# Side-chain swaps in a minibinder against a dioxygenase beta subunit

The starting design was a 69-residue minibinder with four strands and a helix. Its fourth strand lay along the C-terminal stretch of the target, the beta subunit of an aromatic-ring-hydroxylating dioxygenase from Cycloclasticus. All structures and binding outcomes here were computed, not measured.

Target sequence: MARKQKIAPVGKDTDMQTAYRIERFLAAEARVLDEERYDDWLTMLDENIAYKMPIPMNTYRRNRLGKSSICETMIYDENFEKLKQRAAREDTGMVWLNDPATHHVRTVTNIESFCTDEASVYDVRSKFTLLRARRDKDHISHTGTRKDLLRDTGDGLKLVARTVFLPARVIVDKNLNMFF

Starting binder: DDVEKETYRFEKKHDGYPFTLLVEVYFYKKSGYYDVDIYVYEGKEEAVYGFEDLDKDYAKSRLKNLRKN

In silico complex, binder last:
Amino acid sequence: MARKQKIAPVGKDTDMQTAYRIERFLAAEARVLDEERYDDWLTMLDENIAYKMPIPMNTYRRNRLGKSSICETMIYDENFEKLKQRAAREDTGMVWLNDPATHHVRTVTNIESFCTDEASVYDVRSKFTLLRARRDKDHISHTGTRKDLLRDTGDGLKLVARTVFLPARVIVDKNLNMFF
Amino acid sequence: DDVEKETYRFEKKHDGYPFTLLVEVYFYKKSGYYDVDIYVYEGKEEAVYGFEDLDKDYAKSRLKNLRKN
């Protein structure tokens, strides 16, 4: 029987300088995505990135003693090439003459960064809110948690892994084709 | 309307609890794009996750990911 996946315990806090660099990286990523600068965003990713979002299995009930695990079925399970394809599609997005533009606003908070067994690789946890606003249609927001691995390559930080957690019982959204 | 619909059903378990995926794939012949709606049932509870305007290969990849495990 395969071992069930759980969110790993955290390591030691990073030092202050590293924590600040990580906060700046996440802020810049959010800004770059909000500004629809997808080619710039792709440069922030490691070419071996793993980008995942498990189905949020809710067991509001009695998650006793930490026995709940991460669902193996993924809403997203992307590598760099798939992210590049998605980004290219967004860059060439069709703006119909009468179709209002879609705008995104990302807020990233509650940032925690931890050392790992690998020097220069950091375990980063954050909360996010992503608002999608379509003028004349709707404003929908998603709030969740991210577990990231960031690597310091000497030329700056790169995102190596992201796992996105949405709360269970999320109200229906007809388009989750977004970058979190 | 010029839309084709396919529906896929997968029975799964997580931590011993069963859940069902009902996946609806829509193909819009005029645009050539796909929509994918994923319905997740845990008992009476339903959640929906939608993806709009996918190309064929991406829609197939998403369905493949949902089918495994």
């Amino acid at each position: 029987m395969a071992r069930k996946q759980k969110i790993a315990p955290v390591g030691k806090d990073t030092d202050m300088q590293t924590a600040y660099r990580i906060e700046r990286f996440l802020a810049a990523e959010a800004r770059v995505l909000d500004e629809e600068r997808y080619d710039d965003w792709l440069t922030m990713l490691d070419e071996n990135i793993a980008y995942k979002m498990p189905i949020p299995m809710n067991t509001y009930r009695r998650n006793r003693l930490g026995k709940s695990s991460i669902c193996e079925t993924m809403i997203y399970d992307e590598n760099f090439e798939k992210l590049k394809q998605r980004a290219a599609r967004e860059d060439t997005g069709m703006v119909w003459l009468n179709d209002p533009a879609t705008h995104h606003v990302r807020t990233v908070t509650n940032i925690e960064s931890f050392c790992t067994d690998e020097a220069s690789v950091y375990d980063v946890r954050s909360k996010f809110t992503l608002l999608r606003a379509r003028r004349d249609k709707d404003h929908i927001s998603h709030t969740g948690t991210r577990k990231d691995l960031l690597r310091d390559t000497g030329d700056g930080l790169k995102l190596v892994a992201r796992t996105v957690f949405l709360p269970a019982r999320v109200i229906v959204d007809k388009n989750l084709n977004m970058f979190f | 309307d010029d839309v084709e619909k396919e529906t896929y059903r997968f029975e799964k378990k997580h931590d011993g609890y069963p859940f069902t995926l009902l996946v609806e794939v829509y193909f819009y012949k005029k645009s050539g794009y796909y929509d994918v709606d994923i319905y997740v049932y845990e008992g009476k509870e339903e959640a929906v996750y939608g993806f709009e305007d996918l190309d064929k290969d991406y829609a197939k990849s998403r369905l493949k990911n949902l089918r495994k495990n």

Binder G50 and E52 made backbone hydrogen bonds within target D173–N177, while binder Y49 and F51 rested against target I75 and L176. The other strands covered target I55, M57 and C71, and the helix reached target E78 and R86. Each candidate carried swaps made on the best binder so far, the incumbent.

## 1. R62Y/K68G/N69D

Binder R62, in the helix, contacted target Y76, hydrogen-bonded to the I75 backbone and formed a salt bridge with E78. Binder loop residues K68 and N69 only grazed the target. In summary, the predicted change was neutral. Y62 kept only the contact with target Y76, suggesting that the arginine's polar bonds were dispensable or offset elsewhere.

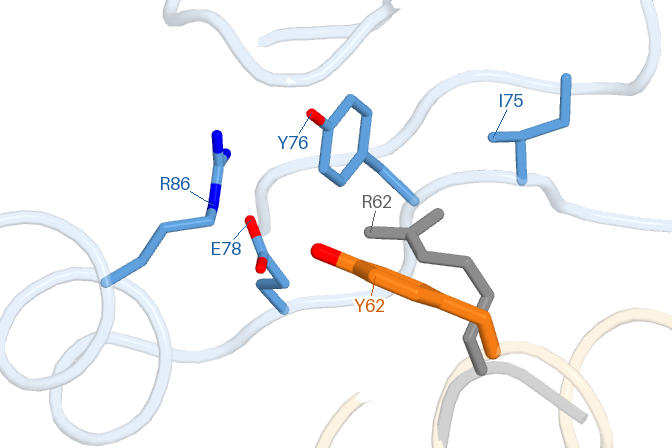
R62Y, with the old side chain gray, the new one orange and target I75, Y76, E78 and R86 blue. Each close-up shows one of several predicted models, with close polar atoms joined by dashes; the description keeps to bonds found in a majority of the models.

## 2. F19W/G50E

Binder F19, in strand 2, touched target M57 and C71, and G50 shared backbone hydrogen bonds with target D173 and L176. Relative to the incumbent, the swaps gave an equivalent predicted binder. The larger W19 also reached target I55 and T73, but E50 lost the bond to target D173, so the effects may have cancelled.

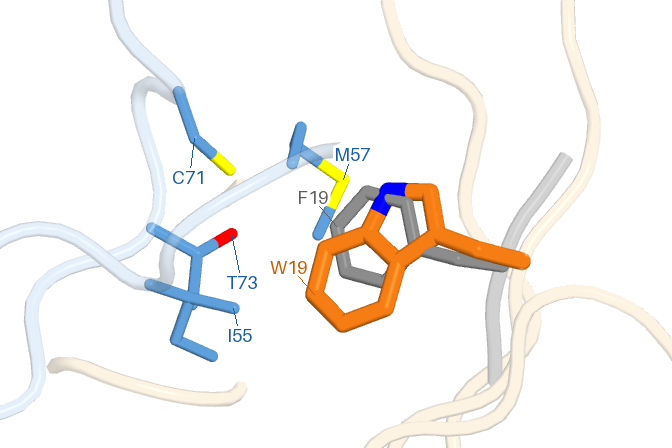
F19W with target I55, M57, C71 and T73.

## 3. F19Y/D37E

Binder F19 lay against target M57 and C71, while D37 in strand 3 had no stable partner. Modelled binding was on par with the incumbent's. Y19 traded target C71 for a hydrogen bond to T73, and E37 formed a salt bridge with target K174. Such polar bonds may barely repay the cost of displacing water.

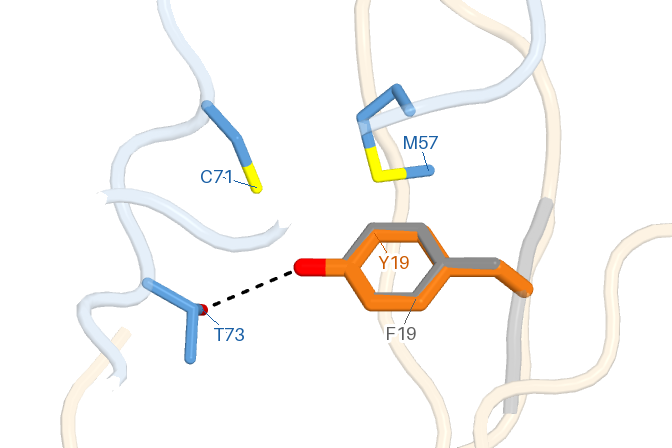
F19Y with target M57, C71 and T73.

## 4. G50P/R62M

Binder G50 offered only backbone bonds, and binder R62 engaged target I75, Y76 and E78. With these swaps, binding was expected to increase, and the candidate became the incumbent. P50 kept the backbone bond to target L176 and set its ring against D173, K174 and L176. M62 made little contact, but binder I38 and L66 closed onto target I75. Added nonpolar packing plausibly helped, though neither swap was isolated.

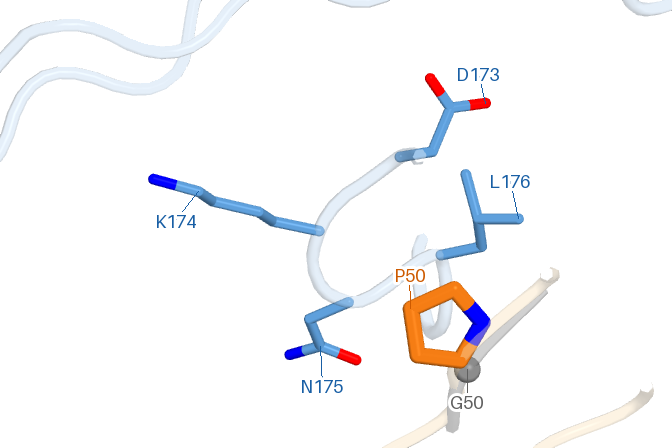
G50P with target D173, K174, N175 and L176.

## 5. E45F/V48E/Y58M

In binder strand 4, E45 formed a salt bridge with target R169, and V48 brushed target V172 and D173. Y58, in the helix, contacted target E78 and R86. The candidate was predicted to bind far less strongly. F45 still touched target R169 but could not pair with its charge, and M58 lost target E78. The missing salt bridge was one plausible cause.

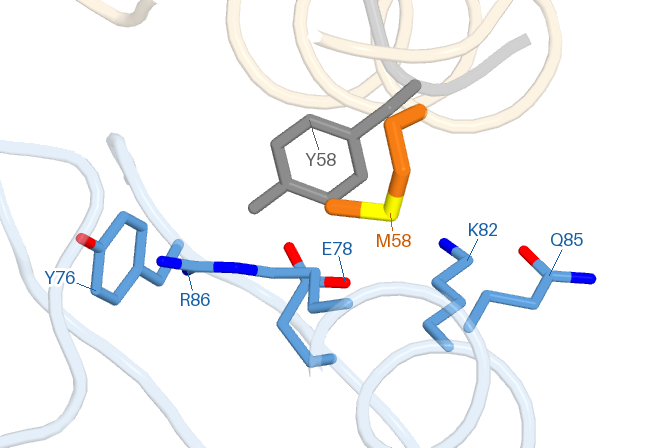
Y58M with nearby target residues, including E78, K82 and R86.

## 6. E45R/Y49F/F51E

Binder E45 paired with target R169, Y49 touched target P56 and L176, and F51 sat among target M53, I75, Y76, L176 and N177. The computed result was a large setback. F49 widened its contacts, but R45 lost the salt bridge, and E51 gave up target M53 and I75 while hydrogen-bonding to Y76 and N177. Charge repulsion at position 45 or a carboxylate in a largely nonpolar site could each have hurt.

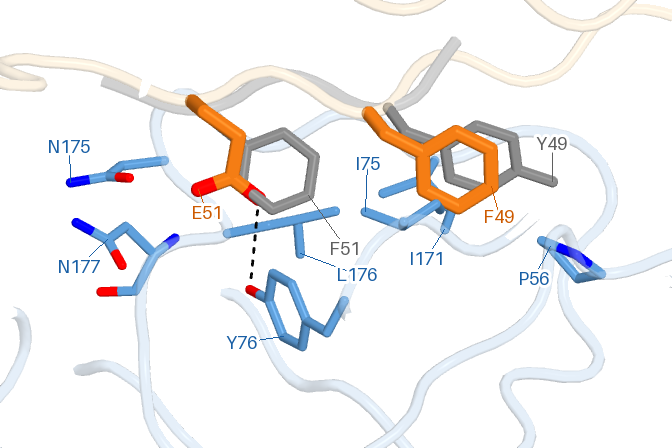
Y49F/F51E with target residues including P56, I75, Y76, L176 and N177.

## 7. F51L/D53Q/L54E

Binder F51 filled the site around target I75, the D53 backbone bonded to target R89, and L54 leaned on target N177. These swaps made a far poorer predicted binder than the incumbent. The candidate could not be placed reliably on the target, so no contacts could explain the loss.

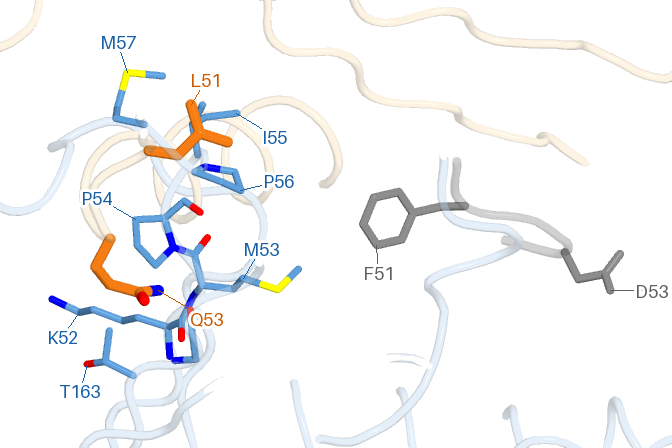
F51L/D53Q overlaid on the incumbent's pose, with target residues including M53, I55, P56 and M57.

## 8. F51Y/D53E/S61G

Binder F51 reached target M53, D53 bonded through its backbone to target R89, and S61 in the helix skimmed target K82. Modelled binding was much weaker than the incumbent's. Y51 lost target M53, E53 lost the bond to target R89, and G61 made no lasting contact. A poorly accommodated hydroxyl or a helix loosened by glycine may have been responsible.

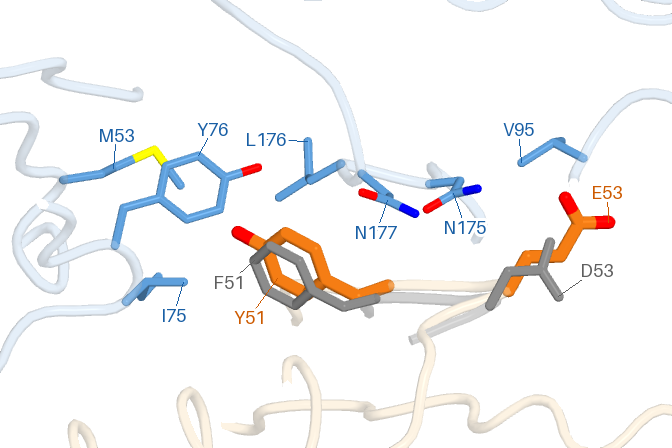
F51Y/D53E with target residues including M53, I75, Y76 and N177.

## 9. I38F/V48I/Y49L

Binder I38, in strand 3, touched target I75, V48 grazed target V172 and D173, and Y49 rested on target P56 and L176. Binding was expected to decrease with these swaps. F38 and L49 kept those partners and I48 stayed peripheral, but binder L66 lost target I75. The bulkier F38 may have crowded L66, or leucine may have filled the tyrosine's site less well.

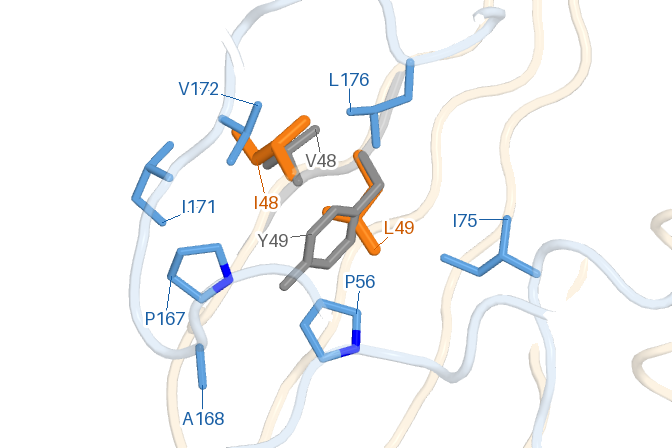
V48I/Y49L with target residues including P56, I75, V172 and L176.

## 10. V48E/D53E/Y58M

Binder V48 made only light contact, the D53 backbone bonded to target R89, and Y58 engaged target E78 and R86. The candidate was predicted to bind more strongly and became the incumbent. The E53 backbone bonded to target N177, M58 kept target R86, and binder M62, N65 and L66 gained contacts at target I75 or I55, suggesting a better-seated helix. Candidate 5 had shared V48E/Y58M, which pointed to E45F as its liability, although it also lacked D53E.

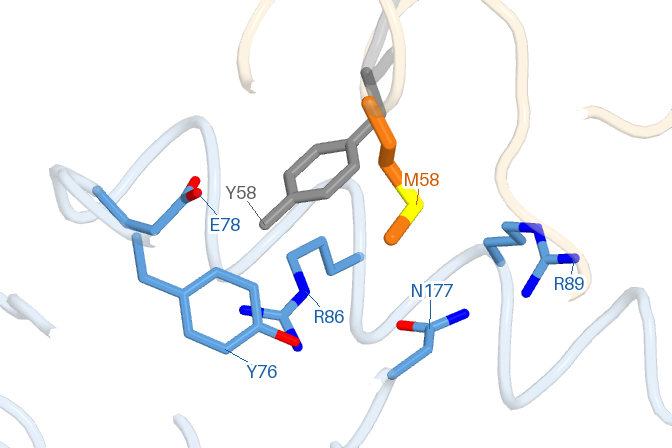
Y58M with target Y76, E78, R86, R89 and N177.

## 11. E11D/K64N

Neither binder E11 in strand 1 nor K64 in the helix touched the target consistently. The prediction was an improvement, and both swaps were carried forward. The new residues also stayed clear of the target, yet binder E48 gained packing on target I171 and a backbone bond to V172, and Y49 bonded to the target P167 backbone. Any effect was presumably indirect.

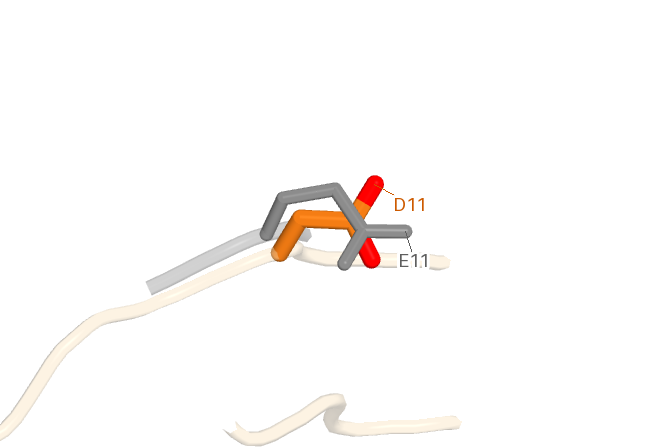
E11D, with no target residue near enough to draw.

## 12. K13T/E45F

Binder K13, in strand 1, had no regular partner, whereas E45 paired with target R169. Relative to the incumbent, this was a far poorer predicted binder. No dependable bound arrangement emerged, but a second drop with E45F suggested that the salt bridge mattered.

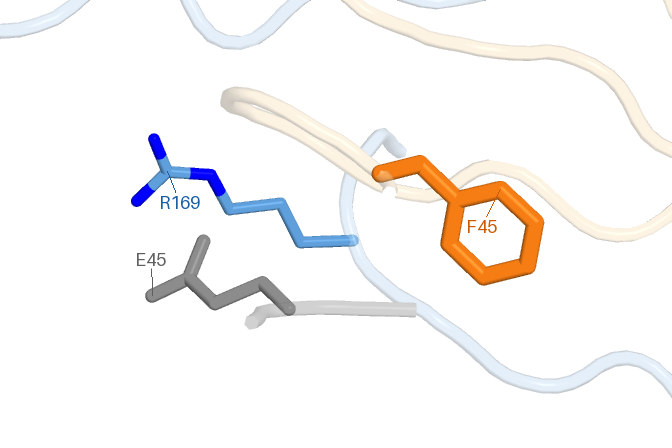
E45F overlaid on the incumbent's pose, with target R169.

## 13. F51V/E52N

Binder F51 occupied its largely nonpolar site, and the E52 backbone bonded to target N175 and N177. Computed binding matched the incumbent's, and the swaps were not kept. N52 preserved the backbone bonds, while V51 touched only target L176 and N177. Valine's preference for strands may have offset the lost packing.

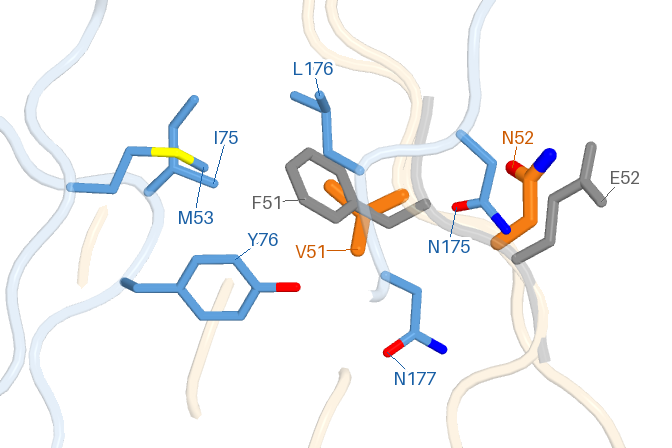
F51V/E52N with target M53, I75, Y76 and N175–N177.

## 14. Y17K/F51L/N65H

Binder Y17, in strand 2, lay against target R62, F51 sat by target I75 and Y76, and N65 in the helix bonded to the target I75 backbone. Binding was expected to fall sharply. The modelled placement was too uncertain to yield contacts. F51L had now featured in two such results, though lysine beside target R62 could also have been repelled.

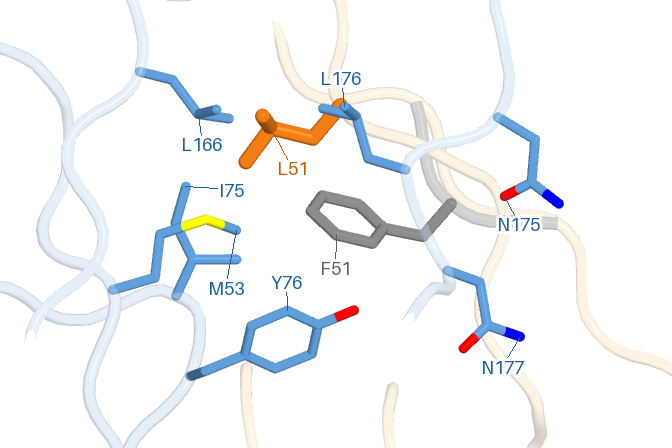
F51L overlaid on the incumbent's pose, with target residues including M53, I75, Y76 and L176.

## 15. L21F/V40I/E52R

Binder L21 and V40, in strands 2 and 3, both touched target I55, and the E52 backbone bonded to target N175 and N177. The candidate was predicted to bind far less strongly. These contacts survived and F21 added target T73, but binder F19 lost target C71 and binder E42 lost target M57. Extra bulk over target I55 may have lifted the sheet, although the charge reversal could not be excluded.

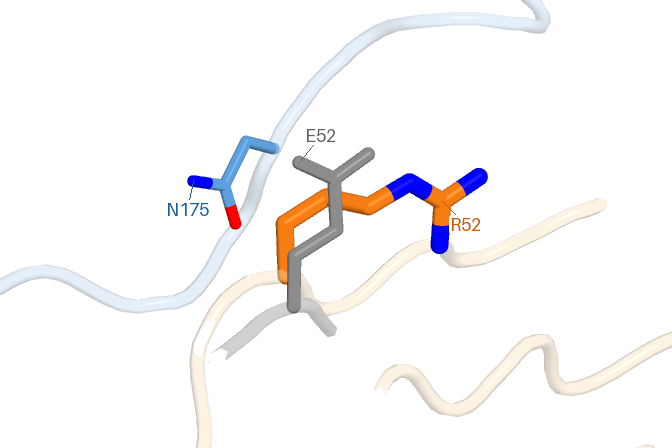
E52R with target N175.

## 16. E48V/P50S

Binder E48 made backbone bonds with target V170 and V172, and P50 lay against target V172–K174. The computed change was neutral, so the incumbent stayed. V48 only brushed target V172, and S50 kept just the backbone bond to target L176. Neither the proline ring nor the bonds at position 48 therefore appeared essential.

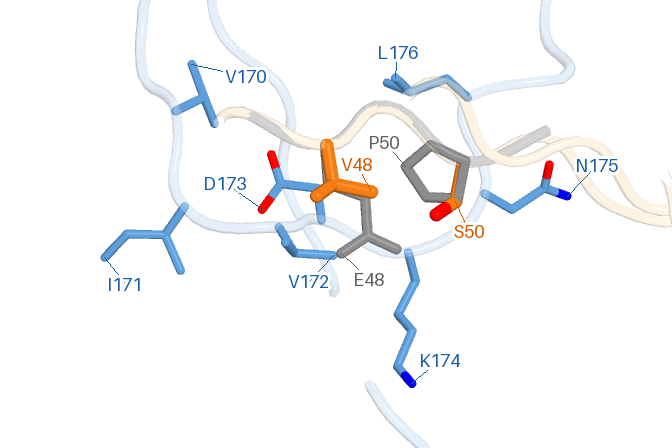
E48V/P50S with target V170–L176.

## 17. E45L/E53K

Binder E45 and E53 formed salt bridges with target R169 and R134, respectively. The swaps made a much poorer predicted binder than the incumbent. L45 shifted to target V170, and K53 paired with target D99. The new pairing probably did not make up for the lost bridges to arginine.

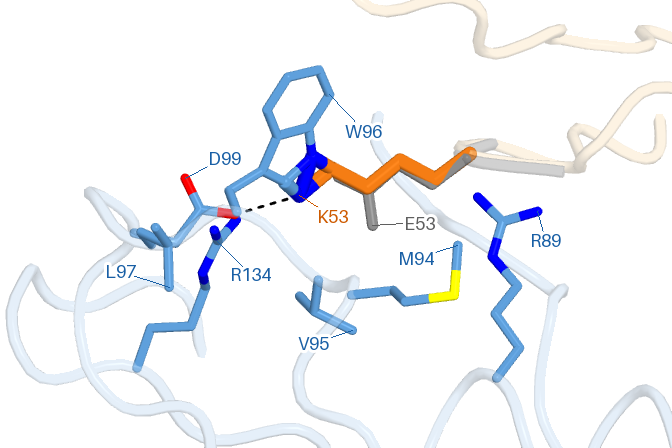
E53K with target residues including R89, D99 and R134.

## 18. F51Y/E52N

Binder F51 nestled among target M53, I75, Y76, L176 and N177, next to the backbone bonds of binder E52. Modelled binding was far weaker than the incumbent's. Both new residues kept their partners, but binder E48 and Y49 lost hydrogen bonds. Candidate 13 differed only in having valine at position 51, which implicated the tyrosine, perhaps because its hydroxyl was costly to bury.

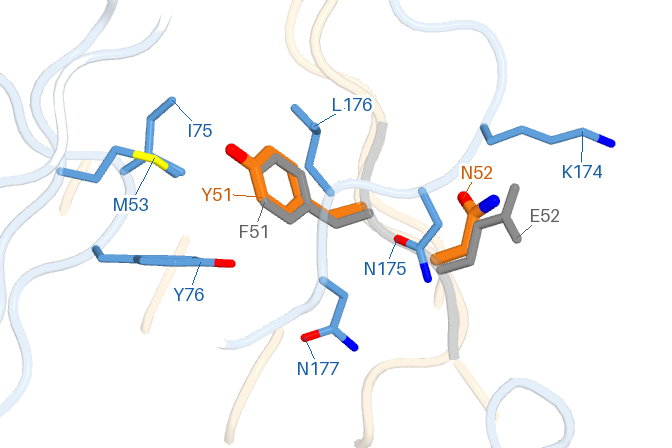
F51Y/E52N with target M53, I75, Y76 and K174–N177.

## The final design and what the target favors

Candidate 11 was the best overall, carrying E11D/V48E/G50P/D53E/Y58M/R62M/K64N relative to the start. It was predicted to bind far better than the starting design, with a confidently modelled interface.

Final binder: DDVEKETYRFDKKHDGYPFTLLVEVYFYKKSGYYDVDIYVYEGKEEAEYPFEELDKDMAKSMLNNLRKN

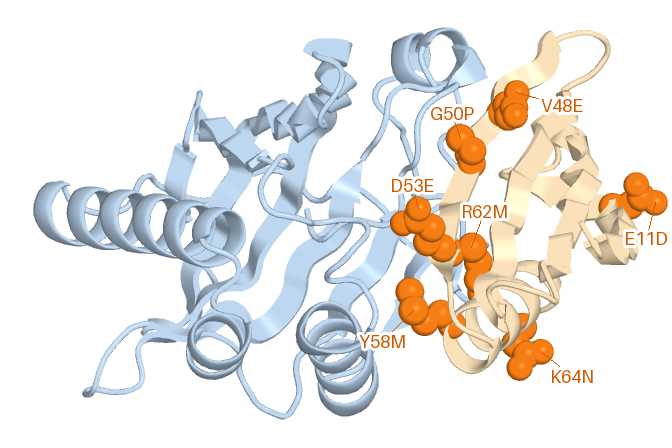
The final complex, with the target pale blue, the binder pale orange and side chains that differ from the start as orange spheres.

The predictions favor a binder strand paired with target V170–N177, with backbone bonds from binder positions 50, 52 and 53. They favor glutamate at binder 45, facing target R169: every candidate that replaced it fared far worse, although none changed it alone. At binder 51 they favor phenylalanine. Valine was tolerated, tyrosine was disfavored, and leucine and glutamate appeared only in much poorer candidates. Tyrosine at binder 49 and glutamate at 53 seem worth keeping, on weaker evidence.

Over target I55 and I75, the predictions favor moderately sized nonpolar side chains, as at binder L21, I38, V40, M62 and L66. Binder position 19 accepted other aromatics, and positions 48 and 50 tolerated varied side chains. Extra contacts did not reliably improve predicted binding. The changes to avoid are removing the acid opposite target R169, putting a polar group at binder 51, and adding bulk to the sheet over target I55 and I75.